# A nanobody against a Zobellviridae coil containing protein

A histidine set among leucines was the landmark of the site, a ring able both to pack and to hydrogen-bond on a largely greasy stretch of helix. It belonged to the target, a coil containing protein from unclassified Zobellviridae.

Target sequence: MNIEELVAAISEKKSACRQLDKLIINIETEKVVKIAGAGGYYSHSYHDDGMVDAQLQLLRLHRHELQRDLDSLLKKQETLNLLLSGEGL

Starting nanobody sequence: ELQLVESGGGLVQAGGSLTVSCAASGFLFSQSIMGWSRQAPGKERELVAMISSSGRTYYADTVEGRFTISRDNAKNTLYLQMNSLKPEDTAMYYCVAANFSYAGGQYSYSVYWGQGTQVTVSG

Folding the sequences together gives this model.
Amino acid sequence: MNIEELVAAISEKKSACRQLDKLIINIETEKVVKIAGAGGYYSHSYHDDGMVDAQLQLLRLHRHELQRDLDSLLKKQETLNLLLSGEGL
Amino acid sequence: ELQLVESGGGLVQAGGSLTVSCAASGFLFSQSIMGWSRQAPGKERELVAMISSSGRTYYADTVEGRFTISRDNAKNTLYLQMNSLKPEDTAMYYCVAANFSYAGGQYSYSVYWGQGTQVTVSG
């Protein structure tokens, strides 16, 4: 993987993280709002709350895995930048 | 058609072991995050185990150390090995899968549930 490919992969992973964060927030908001936008925790929606909670846990696991991927790419970028600086001596 | 079909449930004595399986068809199993959820009578579903597409596992405190989730990507099959079973583990066990896609700058996901397999722990 060259530097250009690495920068692109980082950018794509950051965008995926931002979009997943927004999705999770939207589901959390819809789940807690049962009476036309009034705030509440774990509302009595017509959906099975246990199924909604399971979906959120799966999404949060995926968000955690995306963060691990992003951190790994950022570490590769720092390592490659150090090597290129040393080679440019 | 995207389907998840559980099997392997049954009656088992307290302290015993049981493995339940989930056969998946019609989607990219190897890219999915998978889990096992259970629903005891009169209760909401509880996610007890998850496995990421990279194979990392996560457990609810109530089952950690007793249950093992695993996946076989070649067979498109998810497993839950349940050891040291207790009467409170009695539930319908459901397979759940989440597929994620990032294409054209857009992120999307789909979640699929199986029909469940009954596990009953007596004694």

All structures and binding outcomes described here were computed, not measured. Each mutant was built from the best design so far, called the reference, and compared with it. Residues are numbered sequentially along each chain, without an antibody scheme, and every edit was made in the binder.

## 1. F100→M

The first edit replaced F100, a CDR3 ring lying against target L59 and H62, with methionine. It appeared detrimental to predicted binding. The methionine only grazed target A16, and the pose shifted, with binder Y109 leaving target L59 for L20 and H62. A flexible chain was probably a poor substitute for a broad, rigid ring.

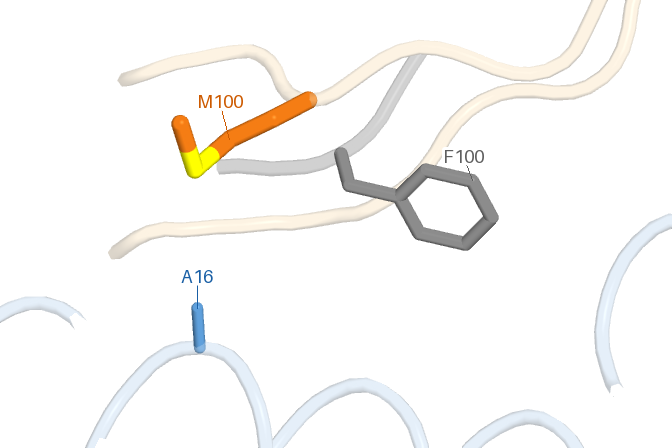
F100→M near target A16, with the old binder laid onto the new pose, the old side chain gray, the new one orange and the target blue. Only one of the repeated predictions is pictured each time, with dashes for its possible hydrogen bonds; some don't hold up in repeat predictions, and the text doesn't count them.

## 2. I33→V

I33, in CDR1, rested on target L61 and H62, and valine shortened it by one carbon. Per the model, this probably boosted affinity, and the mutant became the reference. V33 kept those partners and added target L58. The smaller branched side chain may have let the loop settle more closely against the helix.

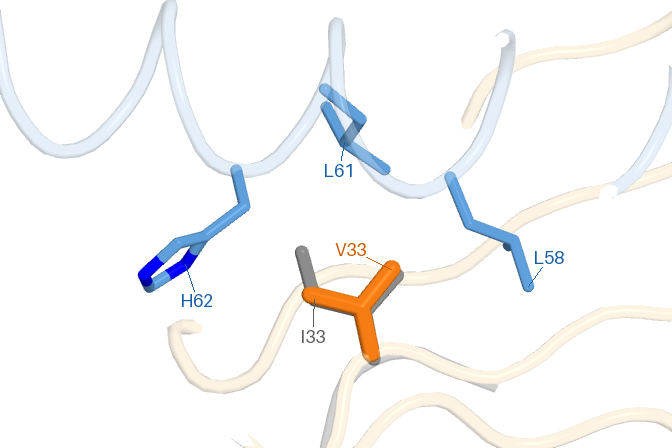
I33→V with target L58, L61 and H62, the old binder laid onto the new pose.

## 3. Y109→T and Y112→F

Two CDR3 tyrosines changed together. Y109 had touched target L23 and L59 and hydrogen-bonded to Q55, while Y112 had met target A36. The prediction was that this mutant, if tested, should come out level with the reference, which was retained. T109 kept only L23, and F112 had no stable partner. The lost contacts did not explain why so little changed.

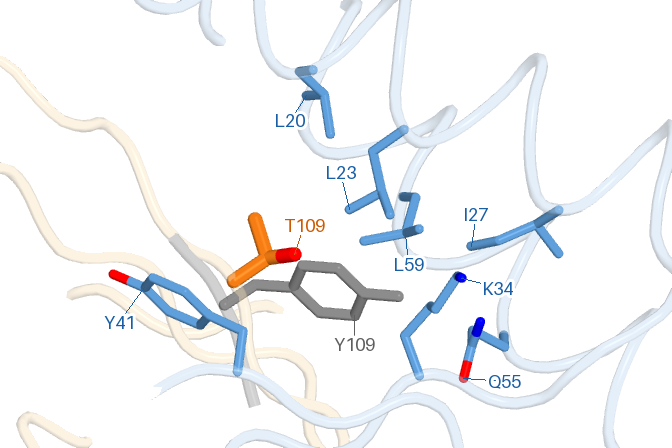
Y109→T among target residues including L23, Q55 and L59.

## 4. Y102→F

This edit removed the hydroxyl from Y102 of CDR3, which lay against target E12 and hydrogen-bonded to S15. Given phenylalanine, the model expected essentially unaltered binding, and the edit was not kept. The ring now rested on both E12 and S15. The hydrogen bond may have been worth little in this setting, as is common where water competes.

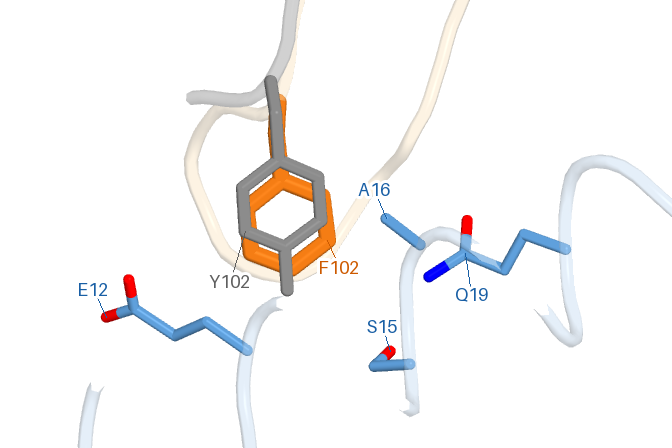
Y102→F beside target E12, S15, A16 and Q19.

## 5. F29→L and V111→T

F29 in CDR1 had no lasting contact with the target. V111 in CDR3 touched target Q55, and its backbone hydrogen-bonded to that of target A36. The paired edits appeared inconsequential for predicted binding and were left behind. L29 stayed out of the interface, while T111 preserved the backbone bond but lost the Q55 contact. A main-chain link would plausibly tolerate a swap between side chains of similar shape.

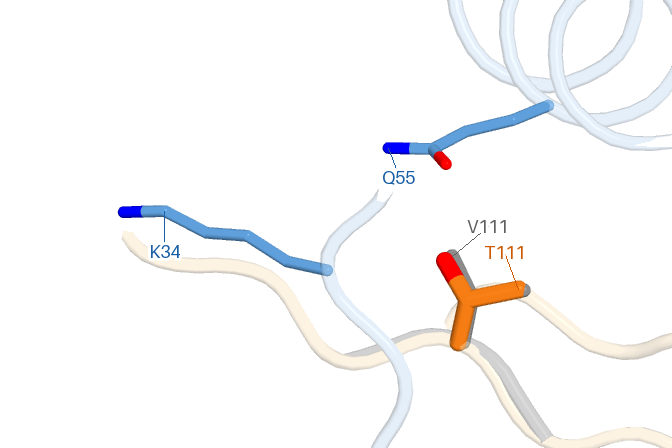
V111→T beside target K34 and Q55.

## 6. S52→Q

The small S52 of CDR2, tucked against target L61 and E65, became glutamine. According to the model, this probably lowered affinity, so serine stayed. Q52 still touched E65 and formed a hydrogen bond to target H62, but neither it nor binder V33 now met L61. The longer side chain may have won its bond at the expense of neighbouring packing.

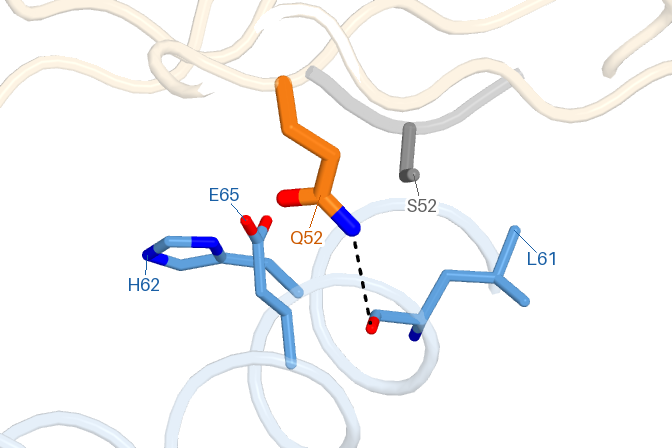
S52→Q with target L61, H62 and E65.

## 7. V111→N

Asparagine replaced V111, which had leaned on target Q55 and paired its backbone with that of A36. If tested, the mutant was expected to come out ahead of the reference, and it took over that role.

N111 gave up the A36 bond, hydrogen-bonded to the backbone of target K34, and touched I35 and Q55. Elsewhere, binder R45 gained a salt bridge to target D48, and the backbone of binder A97 bonded to Q55. Loops often leave backbone groups free for a polar partner, and reaching K34, which threonine had not done, may have contributed to the gain.

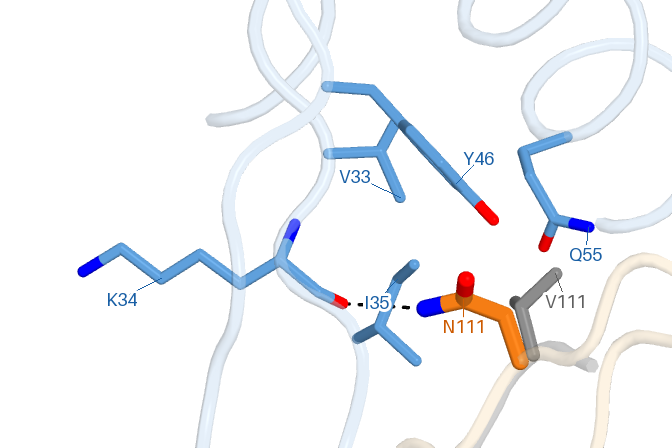
V111→N with target V33, K34, I35, Y46 and Q55.

## 8. Y102→F

The Y102→F edit recurred in the new reference, where the tyrosine had no steady target partner. With this edit, the model expected diminished binding, and it was dropped. F102 touched target E12, while binder A98 lost target L59. These small changes offered no clear explanation, but an edit that was neutral in one background had become costly in another.

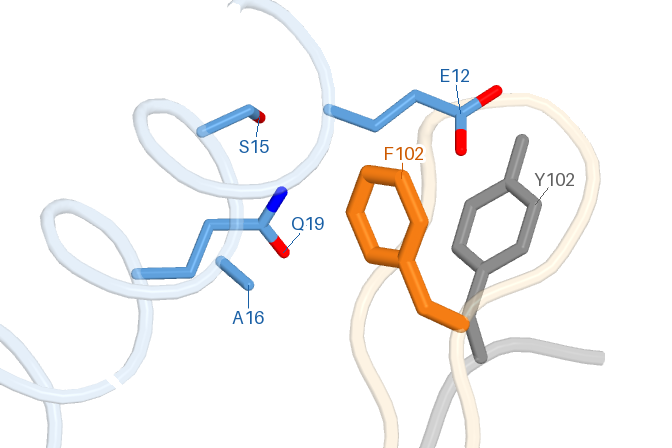
Y102→F near target E12, S15, A16 and Q19.

## 9. V33→M and N111→I

This mutant lengthened V33, which sat on target L58, L61 and H62. It also removed the amide of N111, which bonded to the target K34 backbone and touched I35 and Q55. Together the edits appeared harmful to predicted binding, and neither was kept.

M33 lost L58, and I111 touched L58 in place of its former partners. The pose shifted, and binder S54 lost its hydrogen bond to target E65. Extra bulk at 33 or lost polarity at 111 could have been responsible, but their effects could not be separated.

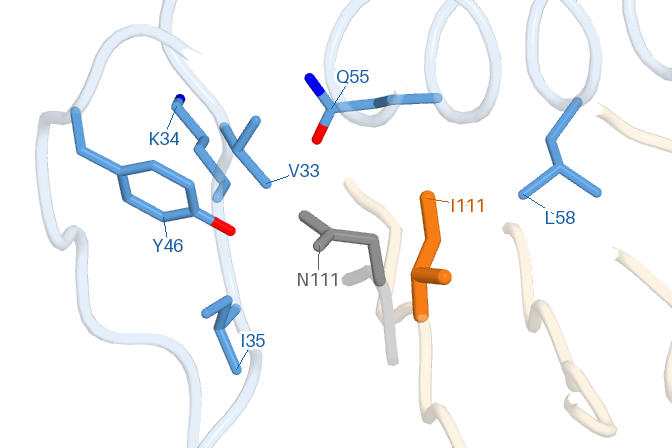
N111→I among target residues including K34, I35, Q55 and L58.

## 10. Y58→F

Y58 of CDR2, lying on target L61, lost its hydroxyl. Per the model, this probably did not alter affinity, and the reference stood. F58 met the same leucine, which suggested that the ring supplied the useful contact.

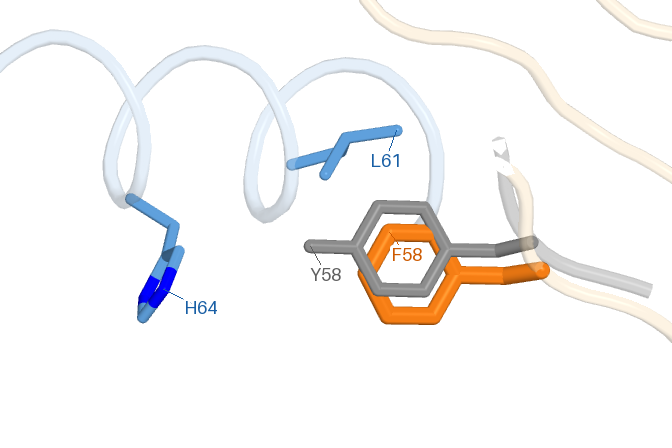
Y58→F beside target L61 and H64.

## 11. F100→A and Y107→A

Two CDR3 rings were cut back to methyl groups. In this reference, F100 touched target A16, Q19, L20, L23 and H62. Y107 lay along target S15, A16 and Q19 and hydrogen-bonded to the backbone of E12 and A16. In a test, the mutant was predicted to fall far behind the reference, and it was discarded.

The model could no longer place the binder with confidence. The rings together probably anchored CDR3 against the helices, although the share of each was unresolved.

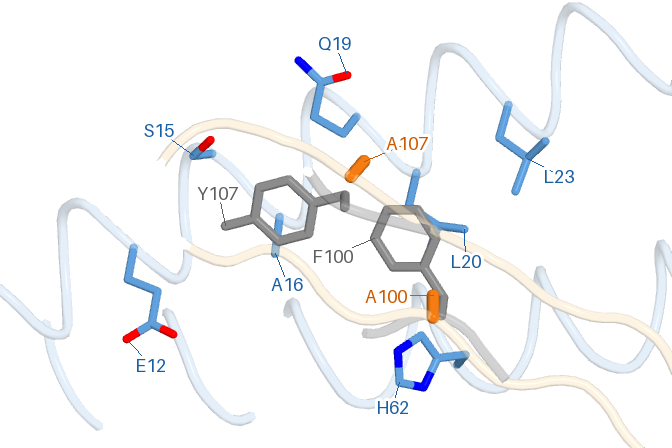
F100→A and Y107→A laid onto the earlier design's pose, with target E12, S15, A16, Q19, L20, L23 and H62.

## 12. A98→S

Serine added a hydroxyl at A98, a CDR3 residue touching target L58 and L59. Given this edit, the model expected much the same binding, and alanine remained. S98 held L58 but not L59, and the bond from the binder A97 backbone to target Q55 disappeared. Serine was perhaps small enough to be tolerated despite its polarity.

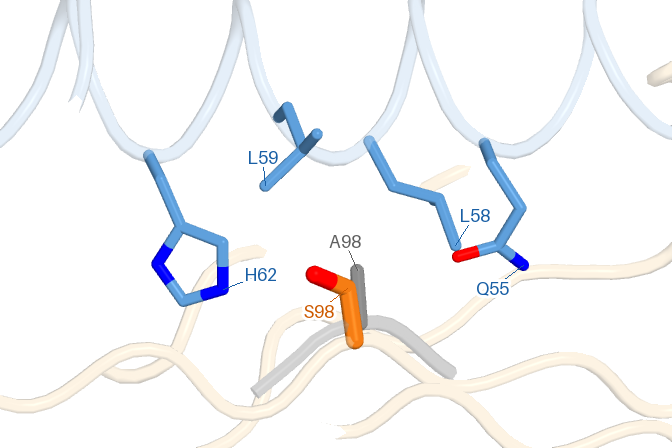
A98→S with target Q55, L58, L59 and H62.

## 13. F100→Y

A hydroxyl was next added to F100, whose ring was nested among target A16, Q19, L20, L23 and H62. The edit appeared severely detrimental to predicted binding and was rejected.

Y100 hydrogen-bonded to target S15 and lay against S15, A16 and Q19, abandoning the leucines and the histidine. The pose shifted, and binder A98 lost target L58 and L59. A hydroxyl is costly to bury among hydrocarbon groups, and it probably drew the ring toward more polar surroundings.

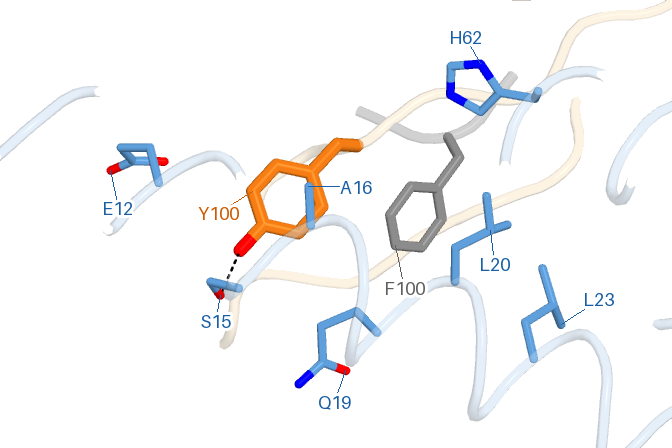
F100→Y among target residues including S15, A16, Q19, L20, L23 and H62.

## 14. R56→K

Lysine replaced R56 of CDR2, which formed a salt bridge with target E65 and lay against target R68 despite their like charges. By the model's estimate, affinity probably fell sharply, so arginine stayed. K56 lost E65 and merely brushed R68. Positive charge alone seemed insufficient: arginine's longer reach and flat guanidinium group may have been needed to engage the glutamate while resting on another arginine.

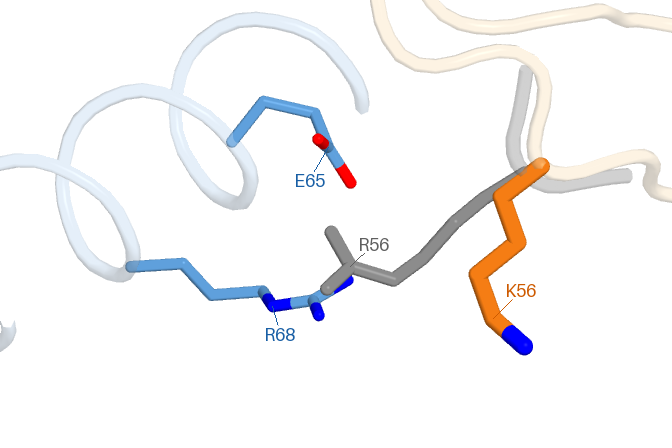
R56→K with target E65 and R68.

## 15. Y107→L and N111→S

Y107 had touched target S15, A16 and Q19 and bonded to the backbone of E12 and A16. N111 had bonded to the target K34 backbone and touched I35 and Q55. If tested, the mutant with leucine and serine in their places was expected to finish ahead, and it became the reference.

L107 met target Q19, L20 and L23, and its backbone bonded to Q19. S111 combined the K34 bond with backbone pairing to target A36, and still touched Q55. Binder F100 traded Q19 and L20 for target L59, while binder Y102 gained a hydrogen bond to target H62. Leucine plausibly suited the nonpolar patch and serine the loop, but neither edit could be credited alone.

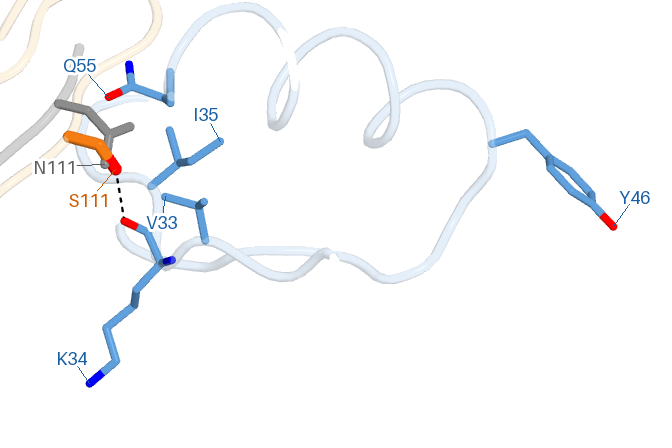
N111→S with target V33, K34, I35, Y46 and Q55.

## 16. Q31→E

This edit placed a negative charge at Q31, a CDR1 residue without a persistent target contact. Given glutamate, the model expected binding to be about unchanged, and the edit was not adopted. E31 likewise found no partner, although binder Y109 lost touch with target V33. The charge was probably too far from the target to matter.

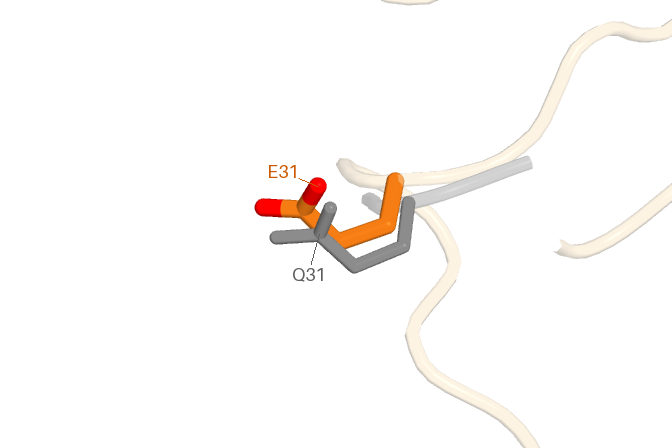
Q31→E, with no target residue close enough to be drawn.

## 17. F100→N

F100, once more lying on target L59 and H62, became asparagine. The edit appeared highly damaging to predicted binding and was not kept. N100 touched and hydrogen-bonded to H62 but lost L59. Binder Y102 also lost its own bond to H62, and binder L107 parted from target L23. The amide seemed only to exchange one hydrogen bond for another while giving up the ring's nonpolar surface.

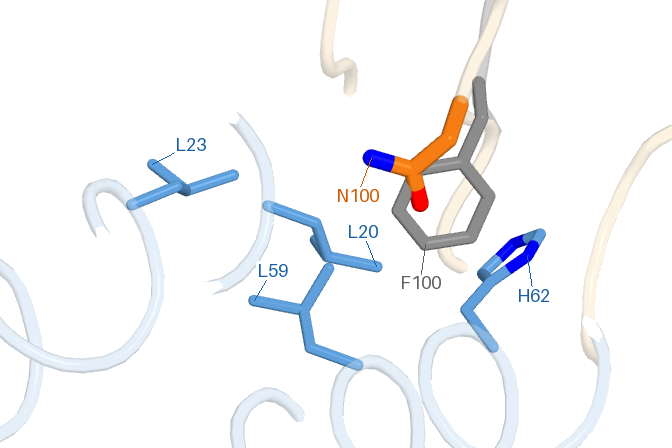
F100→N with target L20, L23, L59 and H62.

## 18. Y102→L

Leucine replaced Y102, which now touched target A16 and hydrogen-bonded to H62. Per the model, this probably reduced affinity, and tyrosine was retained. L102 rested on target S15 and A16 without bonding to the histidine, and the backbones of binder G105 and L107 lost their bonds to target Q19. In this background, tyrosine may have helped hold CDR3 in shape.

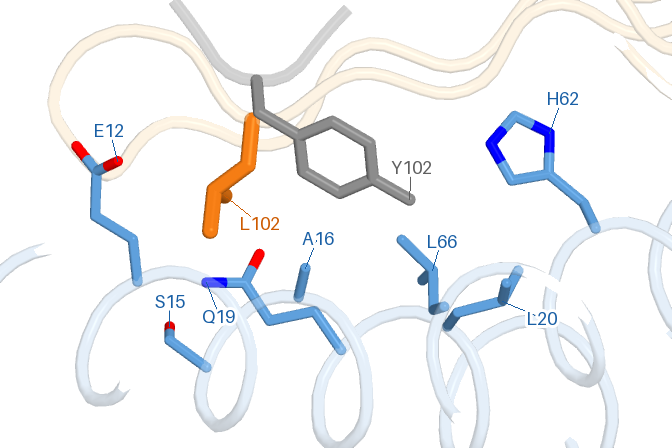
Y102→L among target residues including S15, A16, Q19 and H62.

## The resulting design

The best design was mutant 15, which differed from the start by I33→V, Y107→L and V111→S, the last by way of asparagine. Its predicted binding was far better than that of the starting nanobody, and its interface was modelled with confidence.

Final sequence: ELQLVESGGGLVQAGGSLTVSCAASGFLFSQSVMGWSRQAPGKERELVAMISSSGRTYYADTVEGRFTISRDNAKNTLYLQMNSLKPEDTAMYYCVAANFSYAGGQLSYSSYWGQGTQVTVSG

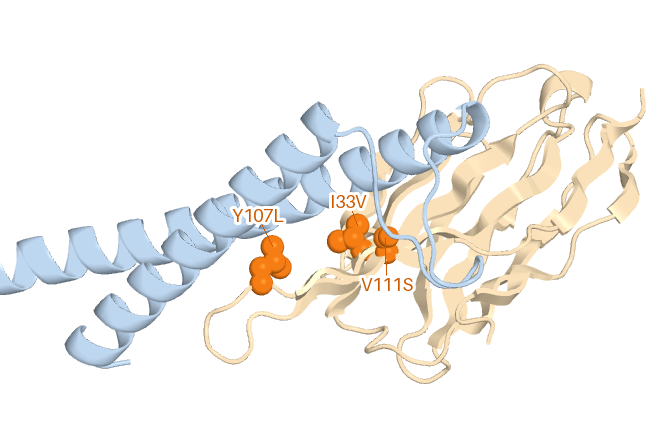
The whole final complex, with the target pale blue, the binder pale orange and the side chains that differ from the start as orange spheres.

## What the target wanted from a binder

The predictions favored well-fitted nonpolar side chains over the target's leucines. The clearest preference was for phenylalanine at binder position 100, against target L59 and H62. Compact valine at 33 suited target L58, L61 and H62, and either ring tried at 58 served against L61. Leucine at 107 covered target L20 and L23, though it was assessed only alongside serine at 111.

Around this core, the predictions favored particular polar groups: arginine at 56 for target E65, a small serine at 52, tyrosine at 102 for target H62, and asparagine or serine at 111 for the target K34 backbone. The edits tried at binder positions 29, 31, 98, 109 and 112 made little difference.

They argued against a flexible or polar replacement for F100, lysine at 56, the longer glutamine at 52, and methionine at 33 combined with isoleucine at 111. At both 52 and 100, a new hydrogen bond did not make up for the packing that was lost with it.